# Fitting a minibinder to a cupin domain

The site on this target, a cupin domain-containing protein from Acidobacteriota, consists mostly of β-strands, with charged residues scattered among aromatic and aliphatic ones. Such a surface poses a chemical problem: burying nonpolar groups is favorable but does little to fix a binder's orientation, while polar groups give direction but are costly to bury without partners. All structures and binding changes described here were computed, and none was confirmed by measurement.

Target sequence: MKFTLEEFLAKLPSPADEKWKGGVWDVEALRKKNVSLVFFAPRGTDYQTFHDEDEFYFIIRGWGELTIDDKTFSCETGDAFFVPAKVSHHFENFTDDFATWAIFF

Starting binder sequence: SEYPNATVFVFTPDGDVEEMTYAEAEAYAKEHPGSKILSAYHLRILLERYLDGEDPDAADEIQDYLEEIKAQ

Predicted structure:
Amino acid sequence: MKFTLEEFLAKLPSPADEKWKGGVWDVEALRKKNVSLVFFAPRGTDYQTFHDEDEFYFIIRGWGELTIDDKTFSCETGDAFFVPAKVSHHFENFTDDFATWAIFF
Amino acid sequence: SEYPNATVFVFTPDGDVEEMTYAEAEAYAKEHPGSKILSAYHLRILLERYLDGEDPDAADEIQDYLEEIKAQ
């Protein structure tokens, strides 16, 4: 099954809500028993904090920075990151075309 | 449960992702330079060992796997 960058960019943002006042910049592409694939292309400010799932990010376009807990990493297309469950993280200083695939476990 | 349902994600240089078997992914990556292969099954096994807390090497193996994907 194929999930294209162009198709998933066109799905975003989802409407803003109380939690995500700037709009929702992720969309689930696939959910299986213990794994989900999510397209995440933050714009403006990434307000995320932490979640119960372990997370893998694969950077597919642009560049920026990822802060995991108290460490900040530069990230660019082709980079991969693991964020353990319940660890605070967010992207920042990213390009206008920044996009990732995220896999939740 | 089934081998046909084993998940391998191929991340293409165009920013697409495709779910396929590992054998298909290797053939695909050969024809499409810059593609990266992530085995969701392998990653899940590493994460389960990490979460169980009984395998002291699991965290380092997860990091090694991420570096392996990056180096592809």

The starting design, a 72-residue minibinder, had no reliable modelled position on the target. Each variant was made from the best design so far and compared with it. Replacements always refer to the binder.

## The binder's helices and third strand

The first variant, R44A/L66F, shortened an arginine in helix 2 and made a leucine in helix 3 aromatic. Neither original residue had an assignable contact. The pair was predicted to weaken binding, and the variant also lacked a dependable pose, so no contact could explain the result.

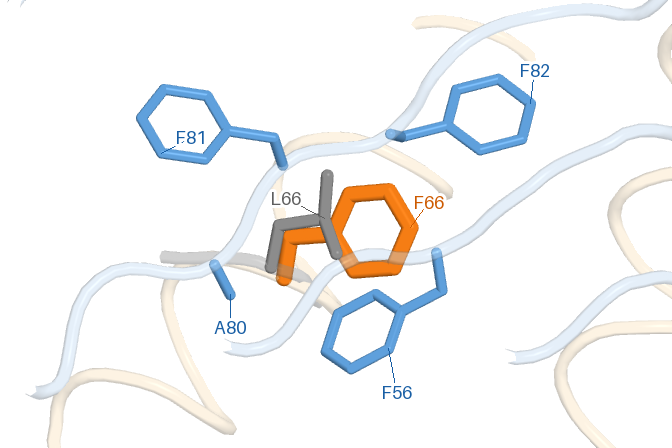
Binder replacement L66F is shown near target F56, A80, F81 and F82, with the old side chain gray, the new one orange and target residues blue. Throughout, dashed lines are the polar contacts of just the one model drawn; the description keeps to bonds found in a majority of the models.

L38M/R44A/L66F combined those replacements with a flexible methionine in strand 3, where L38 likewise had no known partner. Predicted affinity fell relative to the starting design. The binder's placement remained uncertain, leaving the cause open.

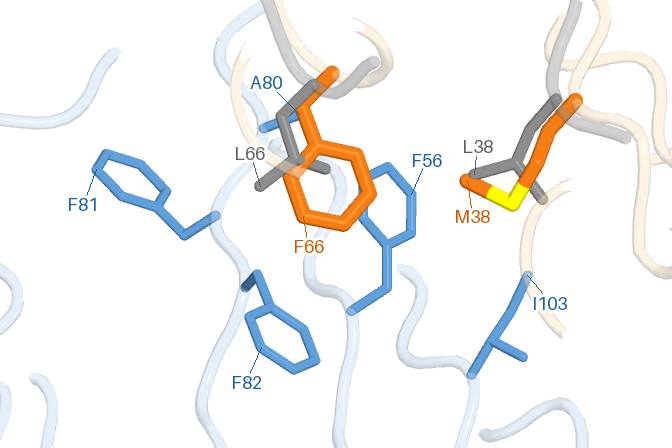
Binder replacements L66F and L38M are shown with target F56, A80, F81, F82 and I103.

## Around the binder's first two strands

F9L/V17A reduced two nonpolar side chains, in strands 1 and 2, whose contacts were still undefined. Computed binding went down, and no convincing pose emerged. Having less nonpolar surface to bury may have contributed.

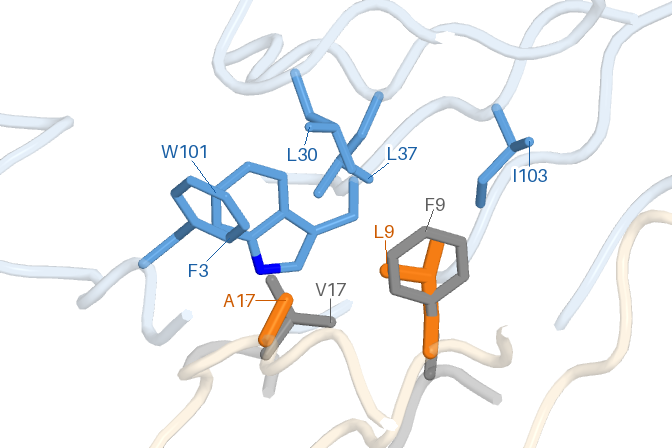
Binder replacements V17A and F9L are shown with target F3, L30, L37, W101 and I103.

F9I/L38P put a branched side chain in strand 1 and a proline in strand 3, again at positions without established partners. Predicted affinity decreased, and the complex stayed ill defined. Proline lacks the backbone NH used in strand pairing, so it may have disturbed the binder's own sheet.

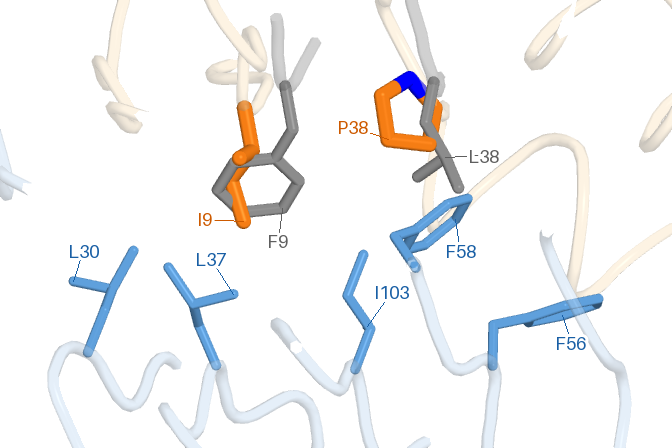
Binder replacements F9I and L38P are shown with target L30, L37, F56, F58 and I103.

N5S/F9M shortened a loop residue and exchanged the strand 1 ring for methionine, with no contacts known for either. The variant was predicted to weaken binding and gave no trustworthy pose. Every replacement of binder F9 had thus accompanied a predicted loss, although none was made alone. The starting design remained the best so far.

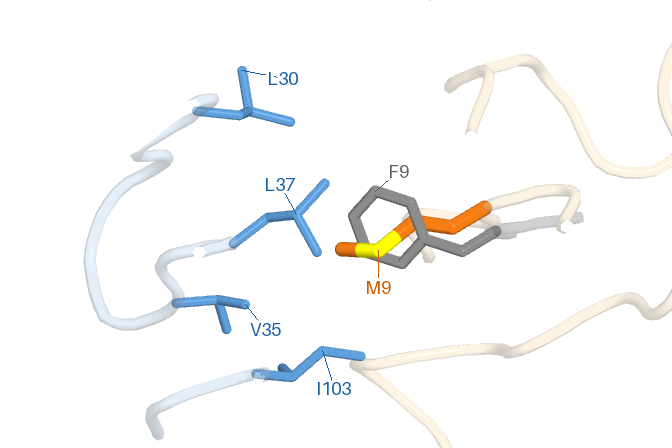
Binder replacement F9M is shown with target L30, V35, L37 and I103.

F11I/V17I/E19F changed one residue in strand 1 and two in strand 2, none with a defined partner. Predicted affinity rose sharply, and this variant became the best design so far.

The binder now had a clear pose. Its I11 lay against target F58, and its I17 against target F3, L37 and W101. Backbone hydrogen bonds joined binder I17 to target F3 and binder F19 to target M1, pairing strand 2 with the target's N-terminal strand. Isoleucine favors strands and is slightly larger than valine, so it plausibly supported both pairing and packing, but the gain could not be assigned to one replacement.

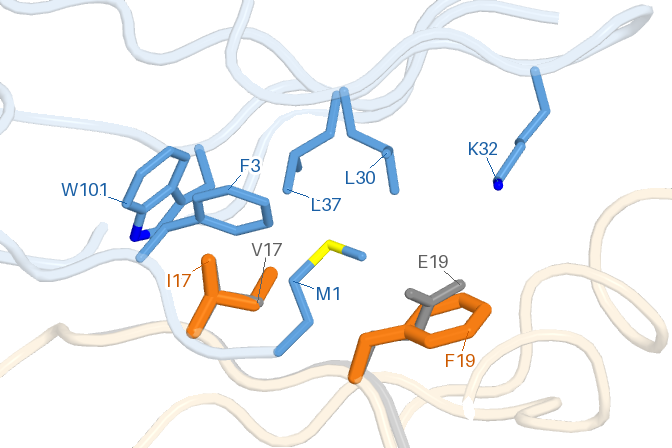
Binder replacements V17I and E19F are shown with target M1, F3, L30, K32, L37 and W101.

## The aromatic face and the strand edge

L38A/L66F altered two binder leucines. L38 had rested on target F58, and L66 on target F56, F58, A80, F81 and F82. The modelled interface deteriorated badly.

Binder A38 made no lasting contact, and F66 kept the old partners except F58. Binder L43, I62 and I69 also lost contact with target F105, F56 and F58, respectively. Binder F9 reached target F58 and F19 reached target F3 and L37, but this did not compensate. Shrinking one side chain while enlarging another probably shifted the fit across the whole face.

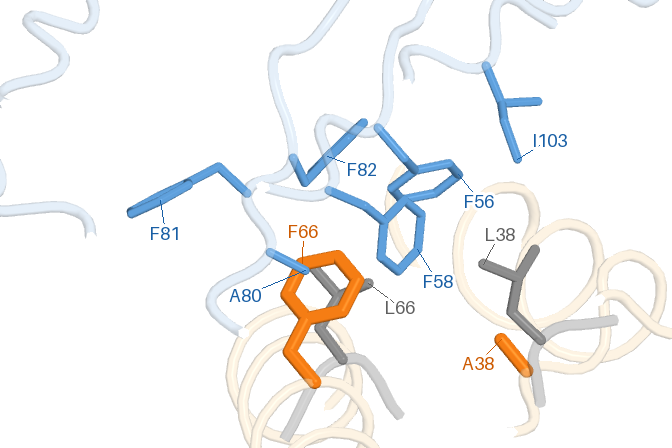
Binder replacements L66F and L38A are shown with target F56, F58, A80, F81, F82 and I103.

I17P/E18P placed two prolines in strand 2. Binder I17 had hydrogen-bonded to target F3 and nestled among F3, L37 and W101, while E18 had touched target K2. Computed binding went down steeply, and the pose became unreliable. Consecutive prolines remove backbone donors and restrict the chain, which likely prevented strand pairing.

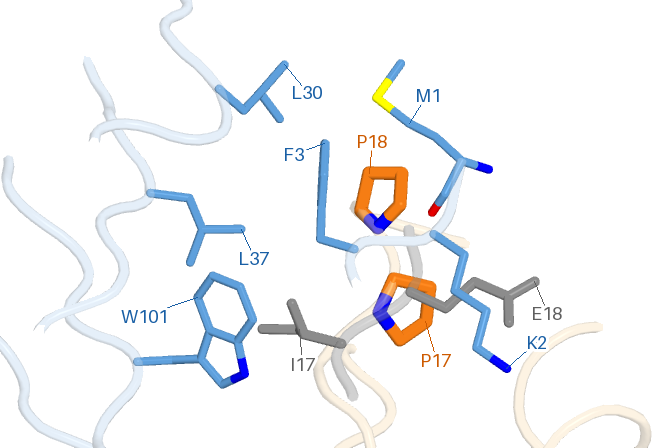
Binder replacements I17P and E18P, overlaid on the earlier design's pose, are shown with target M1, K2, F3, L30, L37 and W101.

Y3D/L38M changed a binder loop tyrosine with no stable target contact, along with the leucine on target F58. Predicted affinity fell. Binder D3 made no persistent contact either, while M38 kept target F58 and added I103, so the contacts did not explain the decline. Methionine's flexibility or an effect of aspartate on the binder's fold could have played a part.

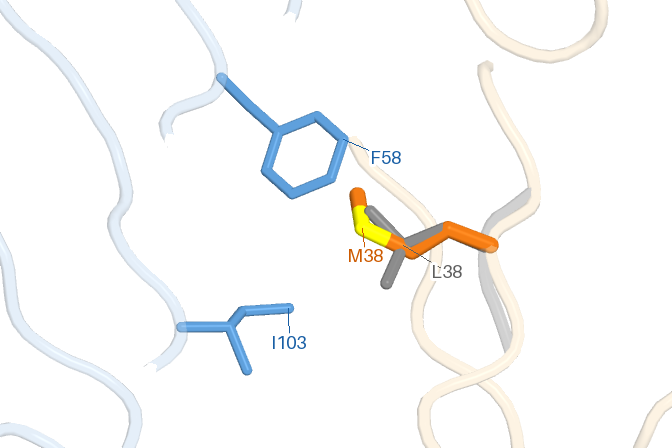
Binder replacement L38M is shown with target F58 and I103.

E18M/I69K replaced the glutamate beside target K2 and the helix 3 isoleucine against target F58. The pair was predicted to weaken binding greatly. Binder M18 still touched K2, but K69 had no consistent partner. New contacts, from binder A59 to target F82 and from binder Q63 to the backbone of target A80 and F82, did not offset this. Lysine probably suited the aromatic surface poorly, and losing an acid near target K2 may have added to the cost.

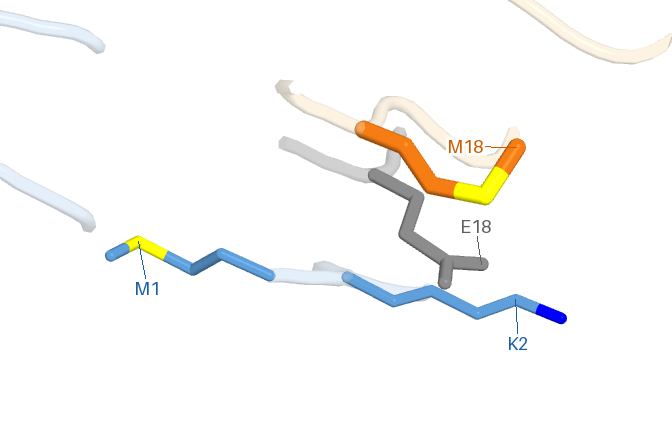
Binder replacement E18M is shown with target M1 and K2.

I17L/L38R/L43V touched three nonpolar patches: binder I17 had met target F3, L37 and W101, L38 had met F58, and L43 in helix 2 had met F56 and F105. Predicted affinity decreased markedly, and the binder could no longer be placed with confidence. A charge beside target F58 was a plausible cause, although altered branching at binder position 17 and shorter reach at 43 could also have mattered.

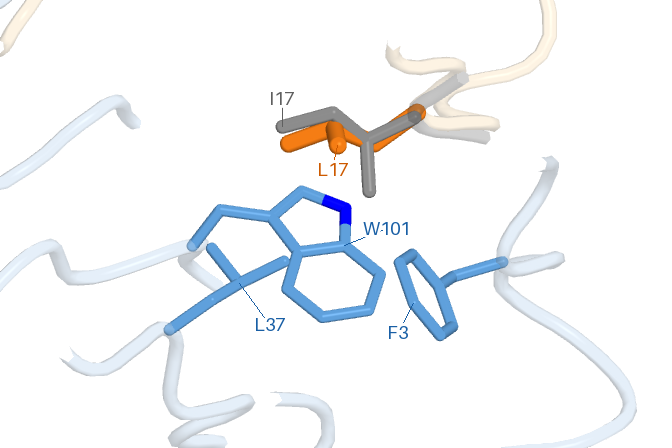
Binder replacement I17L is shown with target F3, L37 and W101.

Y3K/L38Q revisited the binder's loop tyrosine, which had no regular partner, and the leucine covering target F58. Computed binding went far down, with no dependable pose. Glutamine is close to leucine in size, but its amide needs hydrogen-bond partners that a phenyl ring cannot readily supply. That mismatch was a likely explanation, though the lysine's effect was not separated from it.

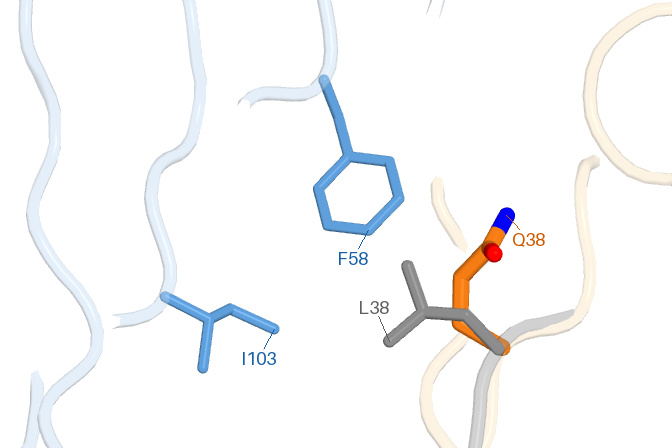
Binder replacement L38Q is shown with target F58 and I103.

## The flanks of the interface

F19E/I69F restored the original glutamate in strand 2 and put a ring in helix 3. Binder F19 had made only a backbone hydrogen bond to target M1, and I69 had leaned on target F58. The modelled interface improved, and this variant became the best design so far, with I11 and I17 carried forward.

Binder E19 kept the backbone bond and formed a salt bridge with target K32, while F69 spanned target F58 and A80. Binder K36 gained a hydrogen bond to the backbone of target G78, L38 reached target I103, and K70 met target D79, although L66 left target F58. Charge pairing and wider nonpolar coverage may both have helped. The strand pairing evidently did not need a ring at position 19.

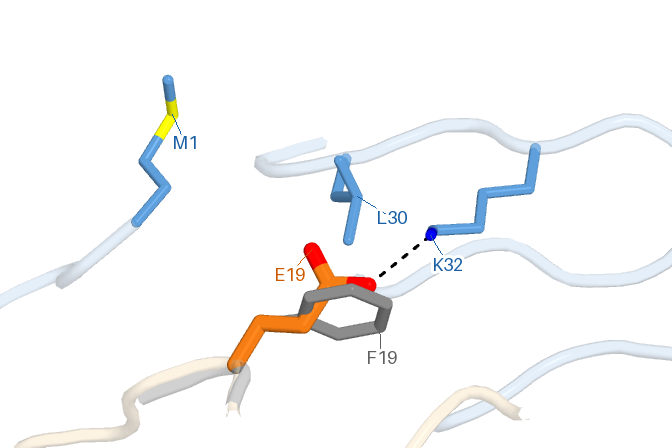
Binder replacement F19E is shown with target M1, L30 and K32.

G15M/F69W enlarged a strand 2 glycine, whose backbone had hydrogen-bonded to target W101, and the ring on target F58 and A80. Predicted affinity decreased.

Binder M15 touched target I60 but lost the bond to W101, and W69 added target G78 to its partners. Binder L66 regained target F58, while I11 moved from F58 to I60 and K36 lost its bond to target G78. The added bulk seemed to buy packing at the expense of hydrogen bonds.

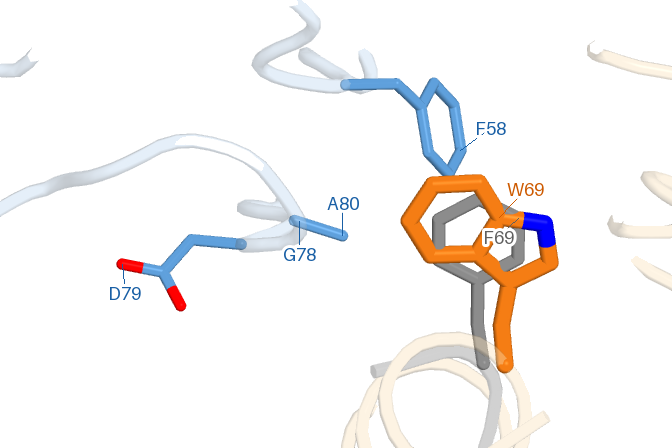
Binder replacement F69W is shown with target F58, G78, D79 and A80.

## The nonpolar center

I11L/I17E/L66Y replaced binder I11 on target F58, I17 among target F3, L37 and W101, and L66 against target F56, A80, F81 and F82. The combination was predicted to weaken binding severely and left the pose uncertain. Burying glutamate at position 17 would be costly, and tyrosine may have crowded position 66, but their effects could not be separated.

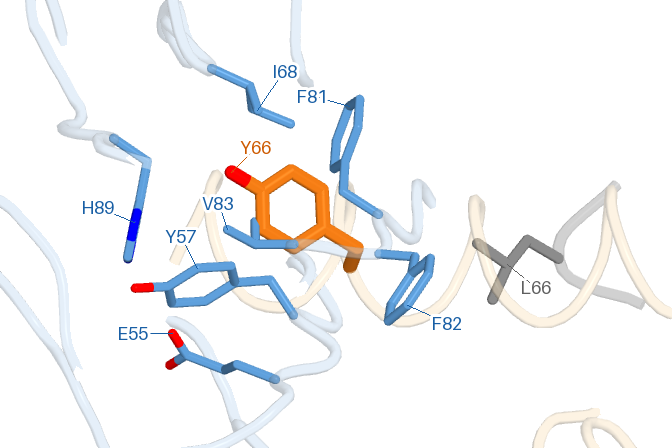
Binder replacement L66Y, overlaid on the earlier design's pose, is shown with target E55, Y57, I68, F81, F82, V83 and H89.

L38A/L47F changed the binder leucine spanning target F58 and I103, and a helix 2 leucine touching target D54, F82 and F105. Predicted affinity fell steeply. Binder A38 again made no lasting contact, F47 traded target F105 for P84, and L66 lost target F82. Both L38A variants suggested that alanine was too short here, though each also introduced a phenylalanine elsewhere.

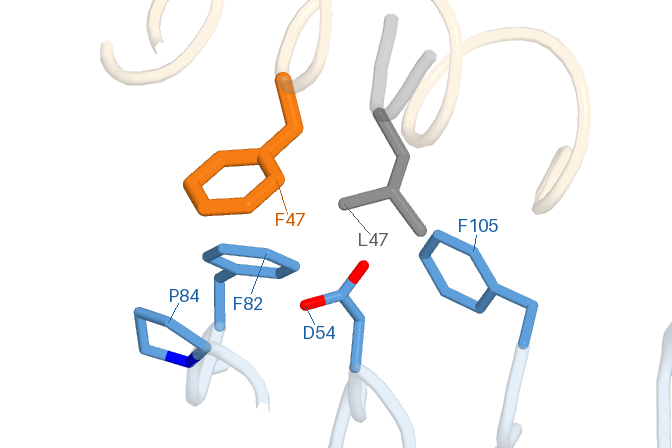
Binder replacement L47F is shown with target D54, F82, P84 and F105.

R44E/F69L reversed the charge of a binder residue lying against target N34 and F105, and removed the ring covering target F58 and A80. Computed binding went down substantially, and no reliable pose remained. Glutamate is shorter than arginine and less suited to an aromatic neighbor, while leucine covers less area than phenylalanine, so either could have contributed.

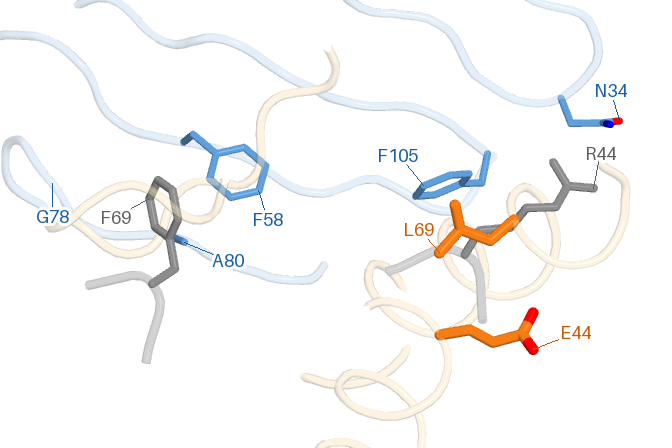
Binder replacements F69L and R44E, overlaid on the earlier design's pose, are shown with target N34, F58, G78, A80 and F105.

I17V/F69L trimmed the binder residue among target F3, L37 and W101, together with the ring on target F58 and A80. The modelled interface deteriorated greatly.

Binder V17 kept the same partners and the backbone bond, but L69 only grazed target F58. Binder F9 lost target L37, and K36 lost its bond to target G78. The contacts pointed toward position 69, although valine may also have filled its space less snugly.

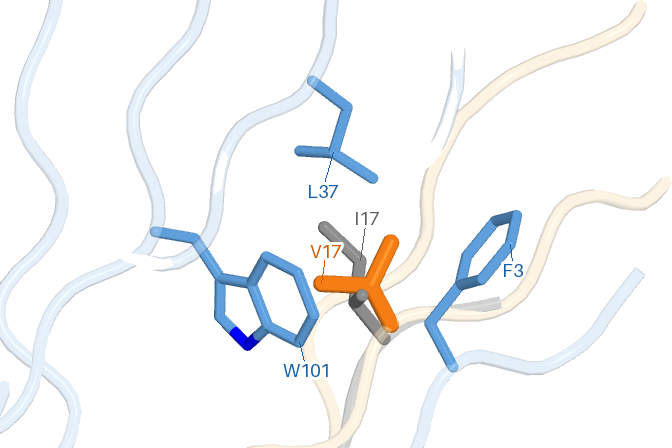
Binder replacement I17V is shown with target F3, L37 and W101.

## What the target wants from a binder

The best design overall came from F19E/I69F and differed from the start by F11I/V17I/I69F. It had a confidently modelled interface and far higher predicted affinity than the starting design.

Final binder sequence: SEYPNATVFVITPDGDIEEMTYAEAEAYAKEHPGSKILSAYHLRILLERYLDGEDPDAADEIQDYLEEFKAQ

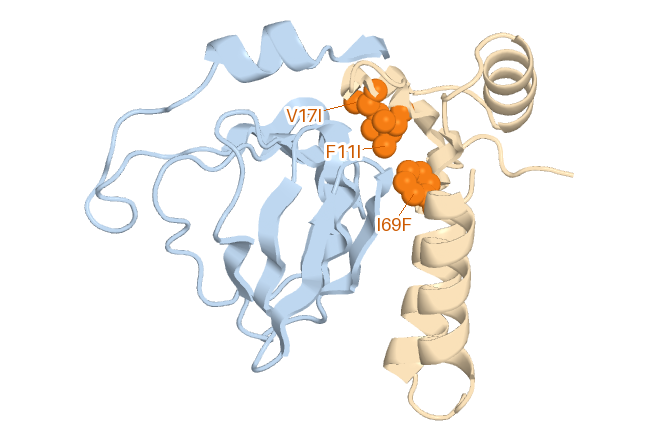
The whole final complex is shown with the target pale blue, the binder pale orange and the side chains that differ from the start as orange spheres.

The predictions favored a binder strand paired with target M1 and F3 through the backbone of positions 19 and 17, with isoleucine at 17 packed among target F3, L37 and W101. Acidic side chains suited this edge: binder D16 formed a salt bridge with target K2, E18 lay against the same lysine, and E19 paired with target K32. Binder G15 bonded through its backbone to target W101.

Beside that strand, the predictions favored closely fitted nonpolar side chains. Binder F9 covered target L30, L37 and I103, while I11, L38 and F69 gathered around target F58. Binder L43, L47, Y50, I62 and L66 covered the patch formed by target F56, F82 and F105, with R44 at its rim and K36 bonded to target G78.

The predictions disfavored variants with prolines in the binder's strands, polar or charged side chains at 17, 38 or 69, alanine at 38, leucine at 69, or extra bulk at 15, 47, 66 or beyond phenylalanine at 69. Because replacements always came in combination, these preferences are inferences. Together they favor keeping the backbone pairing intact, sizing nonpolar side chains to their space, and placing charges at the edges beside suitable partners.